# Designing a minibinder against YaaA

The binder covers a patch of strands and loops, bordered by helices, on the S4 domain-containing protein YaaA from Bacillales. This surface mixes nonpolar side chains with polar ones and exposed backbone groups.

Target sequence: MYYWQNFSKIEGSDKKRLGVKFLAETVKINSEFVTLGQLLQMIDVVSTGGMAKAYLSENTIYINGEQDNRRGKKLRNGDVILVPGVGKVKIEQGK

The starting design, a minibinder of 93 residues in four helices: SLDMILLLFLADVTIAVRKMKDKKLAKAVMIVATKLVMGMVKSPPAKKFVEDEYRFYMKLPEVKKVKVSKKDVEKVEKEIKEEMEEFVKERSQ

The predicted pose of the binder on its target:
């Protein structure tokens, strides 16, 4: 309880208590897009494309506030993905 | 939407509890947060996401072996409910 309430200070925000600030993981891509299946491999949720297919058949993904579990869904600069067991992931495109 | 706000709250809790040193307290927090969020989300995909989040956490080796009593859960229920309500209020209009 005591430790739980102080998480925001540990994570660098004086005004957050439970970590109300989203703990976003930023994934940088060098292409125009990556697919949802590729993202899951990039963030080590799964090791292979076959595992990505199995994961997506069993788990619910949100992309920009809407449910979307398609392995081939294209993710571009600025997209925000909510992944069970990981949290919030934001896509950032390099050059 | 209220469902999306609640899912974001649960996602934040999950990250926080994984970082907590006190694993019994962390597991109690996760149990309570999941229960509260599940009781408020409405859409079938949102309910499924809550189930998926909970299952992923509970299967972690360092979590699976931890025992939590009803008393442990009761100790944190009020504070987690208050945090959830504040989180929702801050993001609602």
């Amino acid at each position: 309880m005591y430790y739980w309430q102080n998480f925001s200070k540990i994570e660098g925000s004086d005004k957050k208590r439970l970590g109300v600030k989203f703990l976003a993981e930023t994934v940088k891509i060098n292409s125009e897009f990556v697919t949802l299946g590729q993202l899951l491999q990039m963030i080590d949720v799964v090791s292979t494309g076959g595992m990505a297919k199995a994961y997506l058949s069993e788990n619910t993904i949100y992309i920009n506030g809407e449910q979307d579990n398609r392995r081939g869904k294209k993710l571009r600069n600025g997209d925000v993905i909510l992944v069970p067991g990981v949290g919030k992931v934001k896509i950032e495109q390099g050059k | 939407s209220l469902d999306m706000i609640l899912l974001l709250f649960l996602a934040d809790v999950t990250i926080a509890v994984r970082k907590m040193k006190d694993k019994k307290l962390a597991k109690a927090v996760m149990i309570v947060a999941t229960k509260l969020v599940m009781g408020m989300v409405k859409s079938p995909p949102a309910k499924k996401f809550v189930e998926d989040e909970y299952r992923f956490y509970m299967k972690l080796p360092e979590v699976k072996k931890v025992k939590v009593s009803k008393k442990d859960v009761e100790k944190v229920e009020k504070e987690i409910k208050e945090e959830m309500e504040e989180f929702v209020k801050e993001r609602s209009q």

All structures and outcomes here are computed from a structural model, so they are plausible predictions that no measurement has confirmed. Mutations are always in the binder. Each design is made from, and compared with, the current lead, meaning the best design so far.

1. What happens on mutating phenylalanine 49 to leucine, glutamate 79 to glutamine and isoleucine 80 to leucine? Predicted affinity decreases, and the starting design remains the current lead. In helix 3, binder Phe49 rests against target Thr60, Tyr62, Leu82, Val83 and Pro84, while the other two positions lie in helix 4 near target Trp4. The mutant cannot be placed reliably on the target. Losing the broad aromatic ring is a plausible cause, though it is not tested alone.

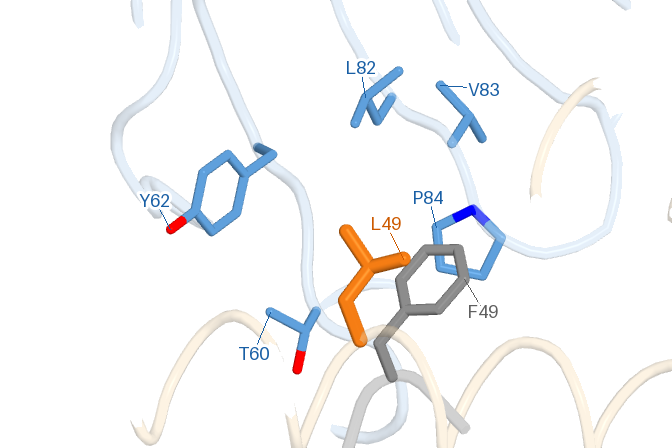
Phenylalanine 49 to leucine, with the old side chain gray, the new one orange, and target residues including Tyr62, Leu82 and Pro84 blue. Dashes in these pictures mark polar contacts in a single prediction; only those that persist from model to model count as bonds in the text.

2. How does valine 29 to alanine, in helix 2, fare? Predicted affinity is about the same, and the mutation is not kept. The shorter side chain gives up its contact with target Trp4 and the binder shifts, which suggests that this contact contributes little.

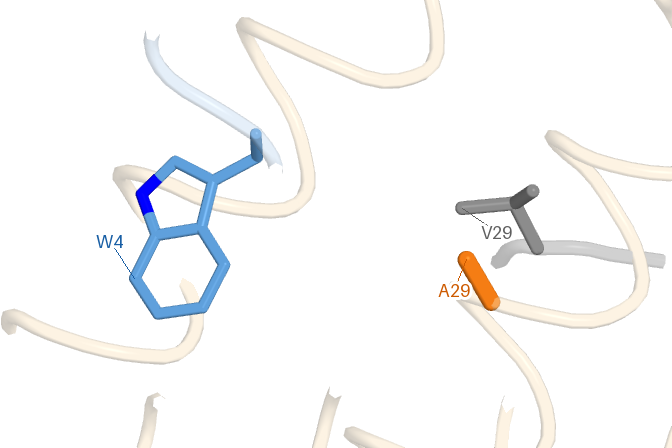
Valine 29 to alanine, beside target Trp4.

3. What comes of isoleucine 15 to phenylalanine, in helix 1? The design is level with the current lead, which stays. Isoleucine only grazes target Val86 and Gly87, whereas the ring reaches target Leu23. The binder moves, and its Glu83 gains packing and a backbone hydrogen bond with target Tyr3, but these additions bring no net benefit.

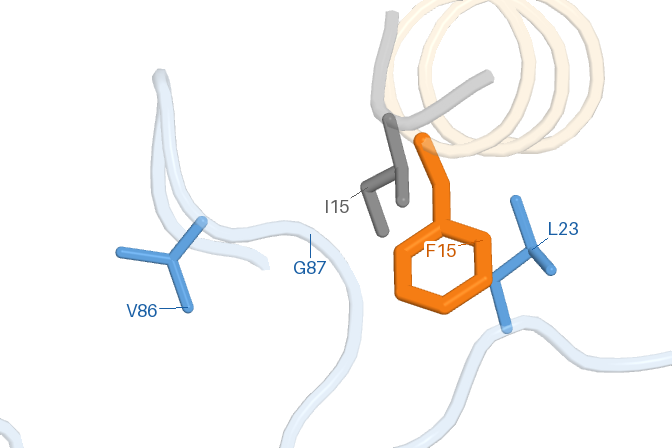
Isoleucine 15 to phenylalanine, with target Leu23, Val86 and Gly87.

4. Does lysine 48 to asparagine, in helix 3, make a difference? Hardly any by the score, so lysine stays. Its hydrogen bond to the backbone of target Glu58 gives way to a glancing contact with target Thr60. As the binder shifts, its Arg18 and Val29 also let go of target Gly85 and Trp4, respectively. These links seem dispensable here.

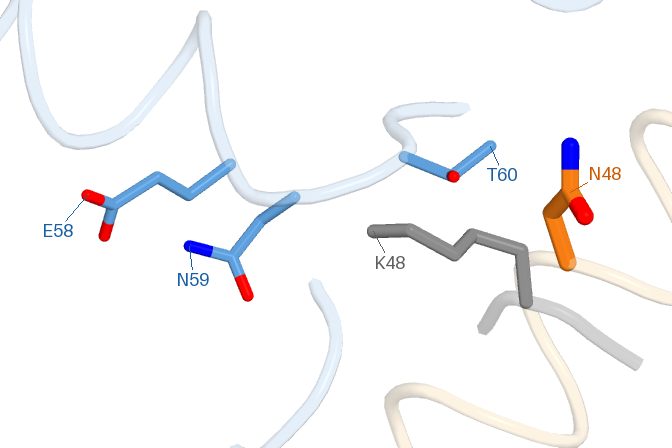
Lysine 48 to asparagine, near target Glu58, Asn59 and Thr60.

5. What about arginine 55 to asparagine, farther along helix 3? Predicted affinity holds steady, and the current lead is unchanged. Asparagine loses the hydrogen bond to the backbone of target Glu58, while binder Asp12 picks up target Leu23. A bond from a long, flexible side chain may be worth little when water competes for it.

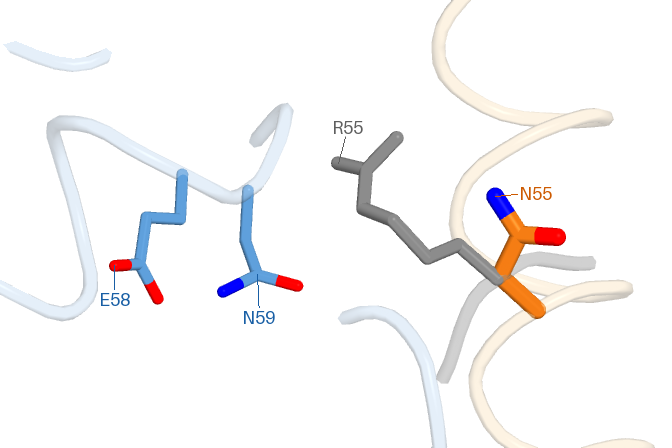
Arginine 55 to asparagine, near target Glu58 and Asn59.

6. How do leucine 8 to asparagine, isoleucine 15 to methionine and leucine 25 to tyrosine fare together? The design is superior by the score and becomes the current lead, carrying all three. In helix 1, binder Asn8 trades contact with target Leu82 for packing and a hydrogen bond with target Lys88, and binder Met15 reaches target Leu23. Helix 2 positions 25 and 29 release target Tyr3 and Trp4. A polar partner for the lysine may help, but no single mutation can take the credit.

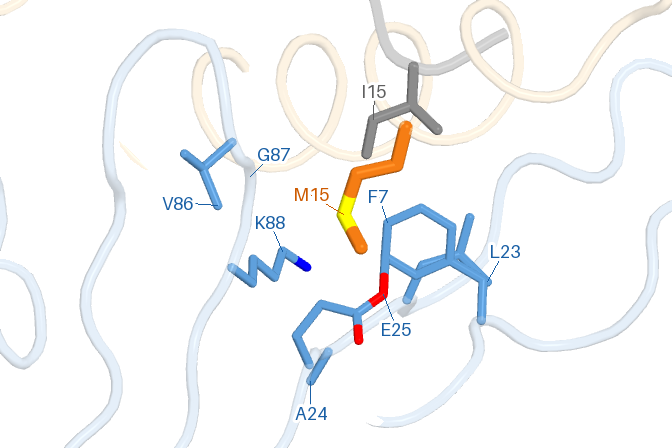
Isoleucine 15 to methionine, with target residues including Leu23, Gly87 and Lys88.

7. What follows from aspartate 12 to arginine, lysine 19 to phenylalanine and tyrosine 25 to isoleucine? Predicted affinity decreases, and all three are dropped. In the current lead, binder Asp12 forms a salt bridge from helix 1 to target Lys88, whereas arginine merely brushes target Val20. The other two positions have no lasting contact before or after. Charge reversal is the likeliest cause, and a new contact between binder Glu53 and target Pro84 does not make up the loss.

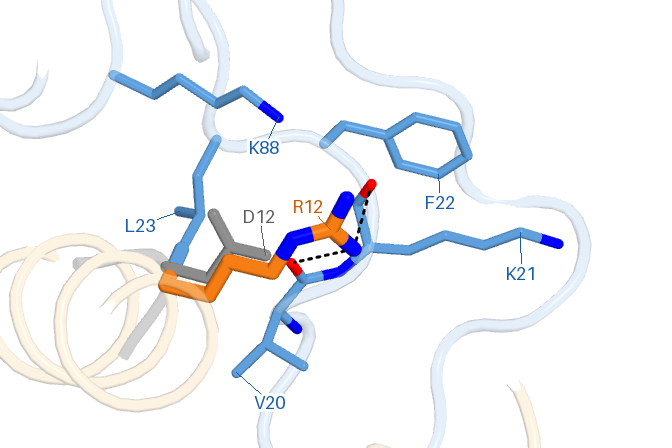
Aspartate 12 to arginine, with target residues including Val20 and Lys88.

8. What does aspartate 52 to leucine do in helix 3? It makes the design inferior by the score and is discarded. Leucine still lies against target Asn59 and Pro84 but cannot hydrogen bond to the backbone of target Thr60. Binder Lys48 and Arg55 lose hydrogen bonds too, and binder Phe49 loses touch with target Thr60. The aspartate probably helps seat this whole stretch of helix.

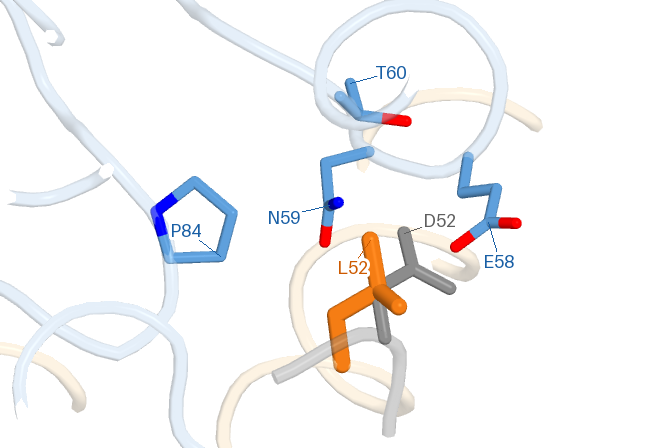
Aspartate 52 to leucine, among target Glu58, Asn59, Thr60 and Pro84.

9. How does glutamate 83 to methionine, in helix 4, compare? It roughly ties with the current lead and is not adopted. Glutamate has no stable partner here, while methionine settles against target Trp4. Once again, contact with that tryptophan appears to count for little.

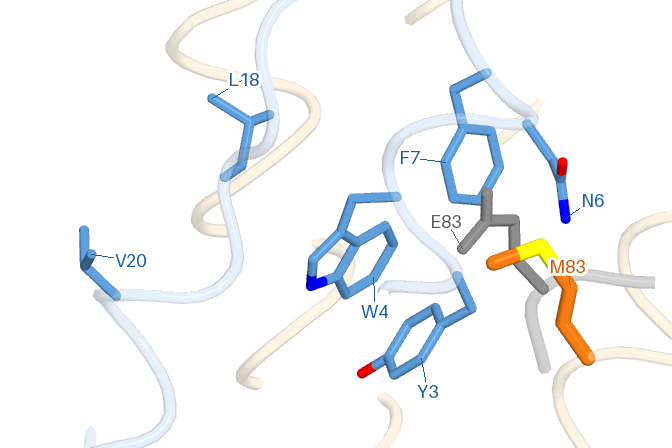
Glutamate 83 to methionine, with target residues including Trp4, Phe7 and Leu18.

10. What is the effect of methionine 4 to alanine, early in helix 1? Predicted affinity increases, giving a new current lead. Methionine touches target Tyr62 and Gly65, and alanine keeps only the glycine. Farther along, binder Asn8 gains target Leu82, binder Met15 gains target Lys88, and binder Arg18 bonds to the backbone of target Val86. Removing bulk may let the helix lie more snugly on the surface.

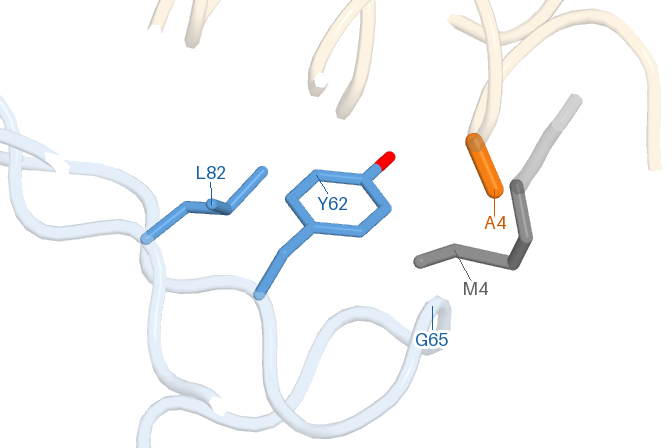
Methionine 4 to alanine, with target Tyr62, Gly65 and Leu82.

11. What results from leucine 7 to asparagine, aspartate 12 to lysine and alanine 46 to methionine? The design is far inferior by the score and is set aside. In the current lead, binder Leu7 leans on target Tyr62, binder Ala46 makes a backbone hydrogen bond with it, and binder Asp12 pairs with target Lys88. No trustworthy arrangement emerges for the mutant, so lost packing, charge repulsion and crowding all remain possible explanations.

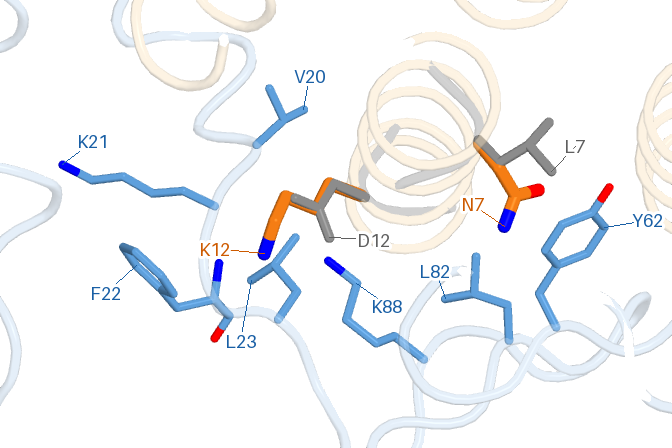
Aspartate 12 to lysine and leucine 7 to asparagine, overlaid on the earlier design's pose, with target residues including Tyr62 and Lys88.

12. Does valine 29 to alanine behave differently in the current lead? Predicted affinity is again essentially unchanged, so valine stays. It now has no regular partner, and alanine only skims target Leu18. Binder Glu79 gains a hydrogen bond to the backbone of target Arg17, while binder Arg18 loses its bond to target Val86. This helix 2 position looks peripheral.

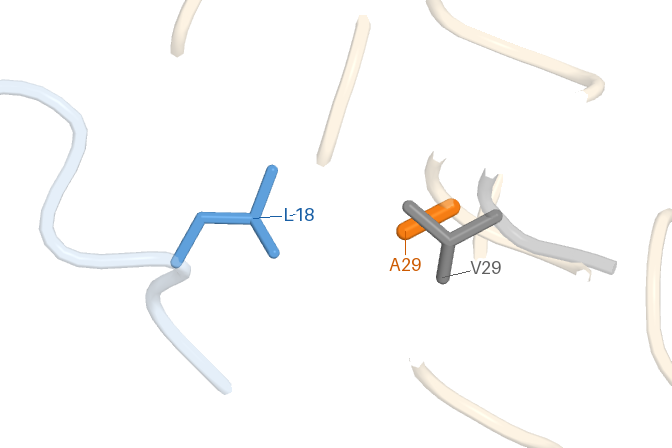
Valine 29 to alanine, beside target Leu18.

13. What happens with proline 45 to arginine, in helix 3? Predicted affinity decreases sharply, and proline is retained. Its ring fits against target Tyr62 and Gln67, whereas arginine touches and hydrogen bonds to the glutamine but leaves the tyrosine. The new bond apparently cannot replace a compact, rigid ring lying on an aromatic side chain.

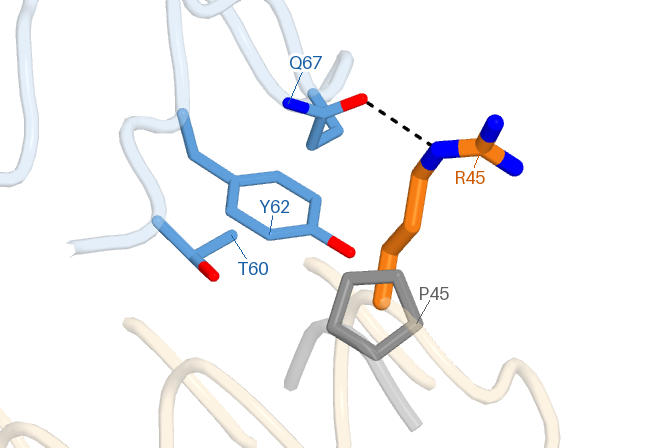
Proline 45 to arginine, with target Thr60, Tyr62 and Gln67.

14. How does threonine 14 to phenylalanine, in helix 1, turn out? Superior by the score, this design takes over as the current lead. Threonine makes no consistent contact, but phenylalanine covers target Gly85 and Val86. Glycine leaves the backbone accessible, which probably suits a flat ring. The gain comes even though binder Arg18 loses its hydrogen bond to target Val86.

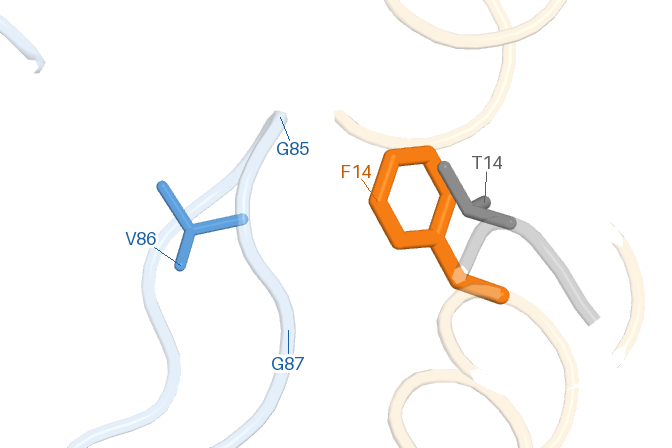
Threonine 14 to phenylalanine, with target Gly85, Val86 and Gly87.

15. And phenylalanine 56 to tyrosine, in helix 3? There is a large decrease in predicted affinity, so phenylalanine stays. It nestles among target Tyr55, Asn59, Pro84 and Gly85. Tyrosine keeps the last two and hydrogen bonds to the asparagine, but loses target Tyr55. The binder shifts, bringing its Val13 and Glu83 onto target Trp4 and lifting its Ala11 off target Gly87. Accommodating the hydroxyl seems to disturb the wider fit.

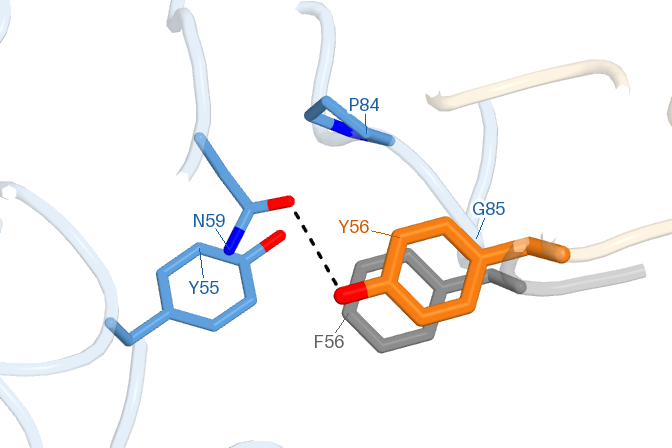
Phenylalanine 56 to tyrosine, among target Tyr55, Asn59, Pro84 and Gly85.

16. What do phenylalanine 14 to tyrosine, methionine 15 to serine and aspartate 22 to glutamate do together? They leave the design far inferior by the score, and none is kept. Binder Tyr14 does not hold target Gly85 and Val86, and binder Ser15 gives up target Gly87 and Lys88, scarcely reaching target Leu23. Loop position 22 stays out of contact. Although binder Asp52 gains a hydrogen bond to target Thr60, the lost helix 1 packing probably dominates, with each mutation's share unknown.

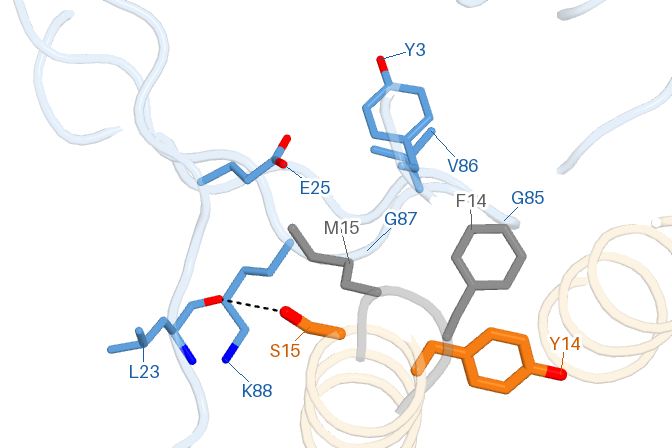
Methionine 15 to serine and phenylalanine 14 to tyrosine, with target residues including Gly85 through Lys88.

17. How does the design respond to asparagine 8 to alanine, phenylalanine 14 to threonine and lysine 78 to aspartate? Predicted affinity decreases steeply, and the current lead stands. Binder Ala8 loses the hydrogen bond and packing with target Lys88 and hardly meets target Leu82. Binder Thr14 leaves target Gly85 and Val86, while position 78 in helix 4 has no steady partner either way. Undoing the gain of design 14 likely explains some of the drop, and losing the asparagine may add to it.

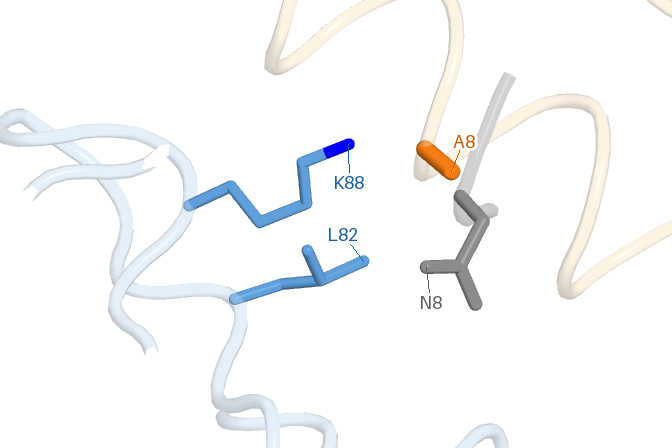
Asparagine 8 to alanine, with target Leu82 and Lys88.

18. What comes of leucine 7 to aspartate, in helix 1? The result is far inferior by the score, so leucine remains. Aspartate still touches target Tyr62 and adds a hydrogen bond to it, but the binder moves. Its Ala4 slides from target Gly65 to Tyr62, its Ala11 slides from target Gly87 to Leu82, and its Asn8 loses the bond to target Lys88. A charge is probably costly in this partly covered spot.

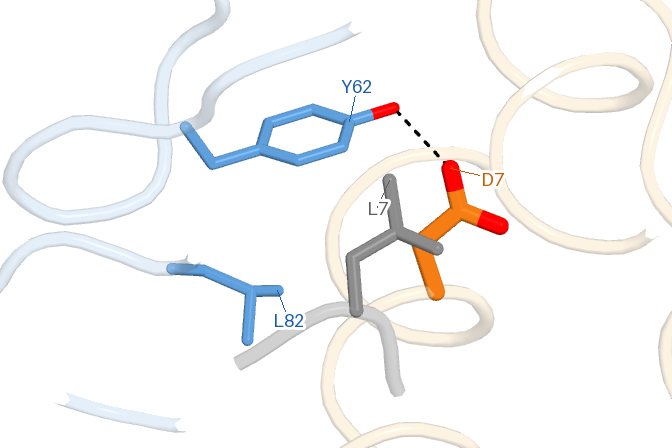
Leucine 7 to aspartate, with target Tyr62 and Leu82.

19. What does threonine 34 to glutamate do in helix 2? Predicted affinity stays about where it is, and the mutation is not carried forward. Neither side chain keeps contact with the target, which probably explains why the added charge is tolerated.

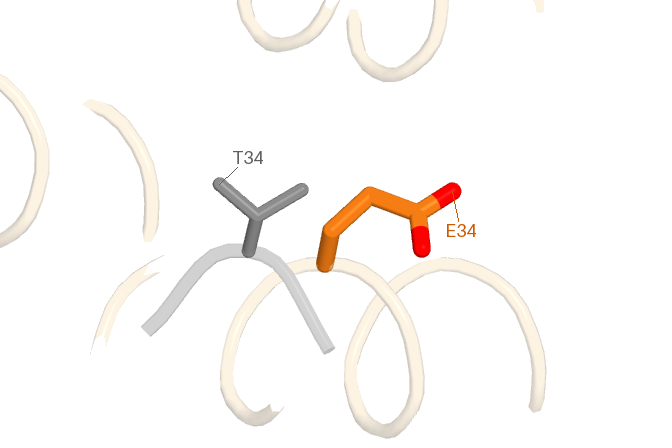
Threonine 34 to glutamate, with no target residue near enough to draw.

The best overall is design 14, which is far superior to the start by the score and has a confidently predicted interface. It carries methionine 4 to alanine, leucine 8 to asparagine, threonine 14 to phenylalanine, isoleucine 15 to methionine and leucine 25 to tyrosine.

Final sequence: SLDAILLNFLADVFMAVRKMKDKKYAKAVMIVATKLVMGMVKSPPAKKFVEDEYRFYMKLPEVKKVKVSKKDVEKVEKEIKEEMEEFVKERSQ

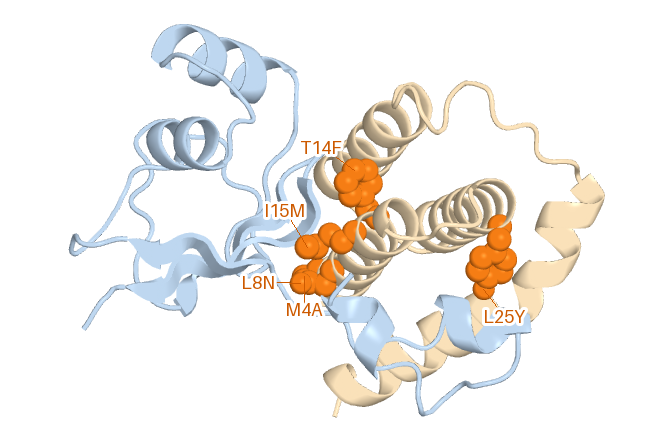
The whole final complex, with the target pale blue, the binder pale orange and side chains that differ from the start as orange spheres.

What does this target want from a binder? The predictions favor an interface carried by helices 1 and 3, covering target Tyr62 and the stretch from Leu82 to Lys88. On binder helix 1, they favor a small residue at 4, nonpolar leucine at 7 and phenylalanine at 14. Binder Asn8, Asp12 and Met15 offer target Lys88 a hydrogen bond, a negative charge and packing, although their support comes from combined mutations.

On binder helix 3, the predictions favor Pro45 against target Tyr62, Asp52 bonded to the target backbone, and Phe56 with no added hydroxyl. Small Ala46 and aromatic Phe49 on the same helix also look worth keeping, though neither is mutated alone.

The changes to avoid are charged replacements at binder positions 7 and 45, a nonpolar one at 52 and, probably, a positive charge at 12. A new hydrogen bond is a poor trade in these models when it displaces existing packing, and single mutations in helices 2 and 4 do little for predicted affinity.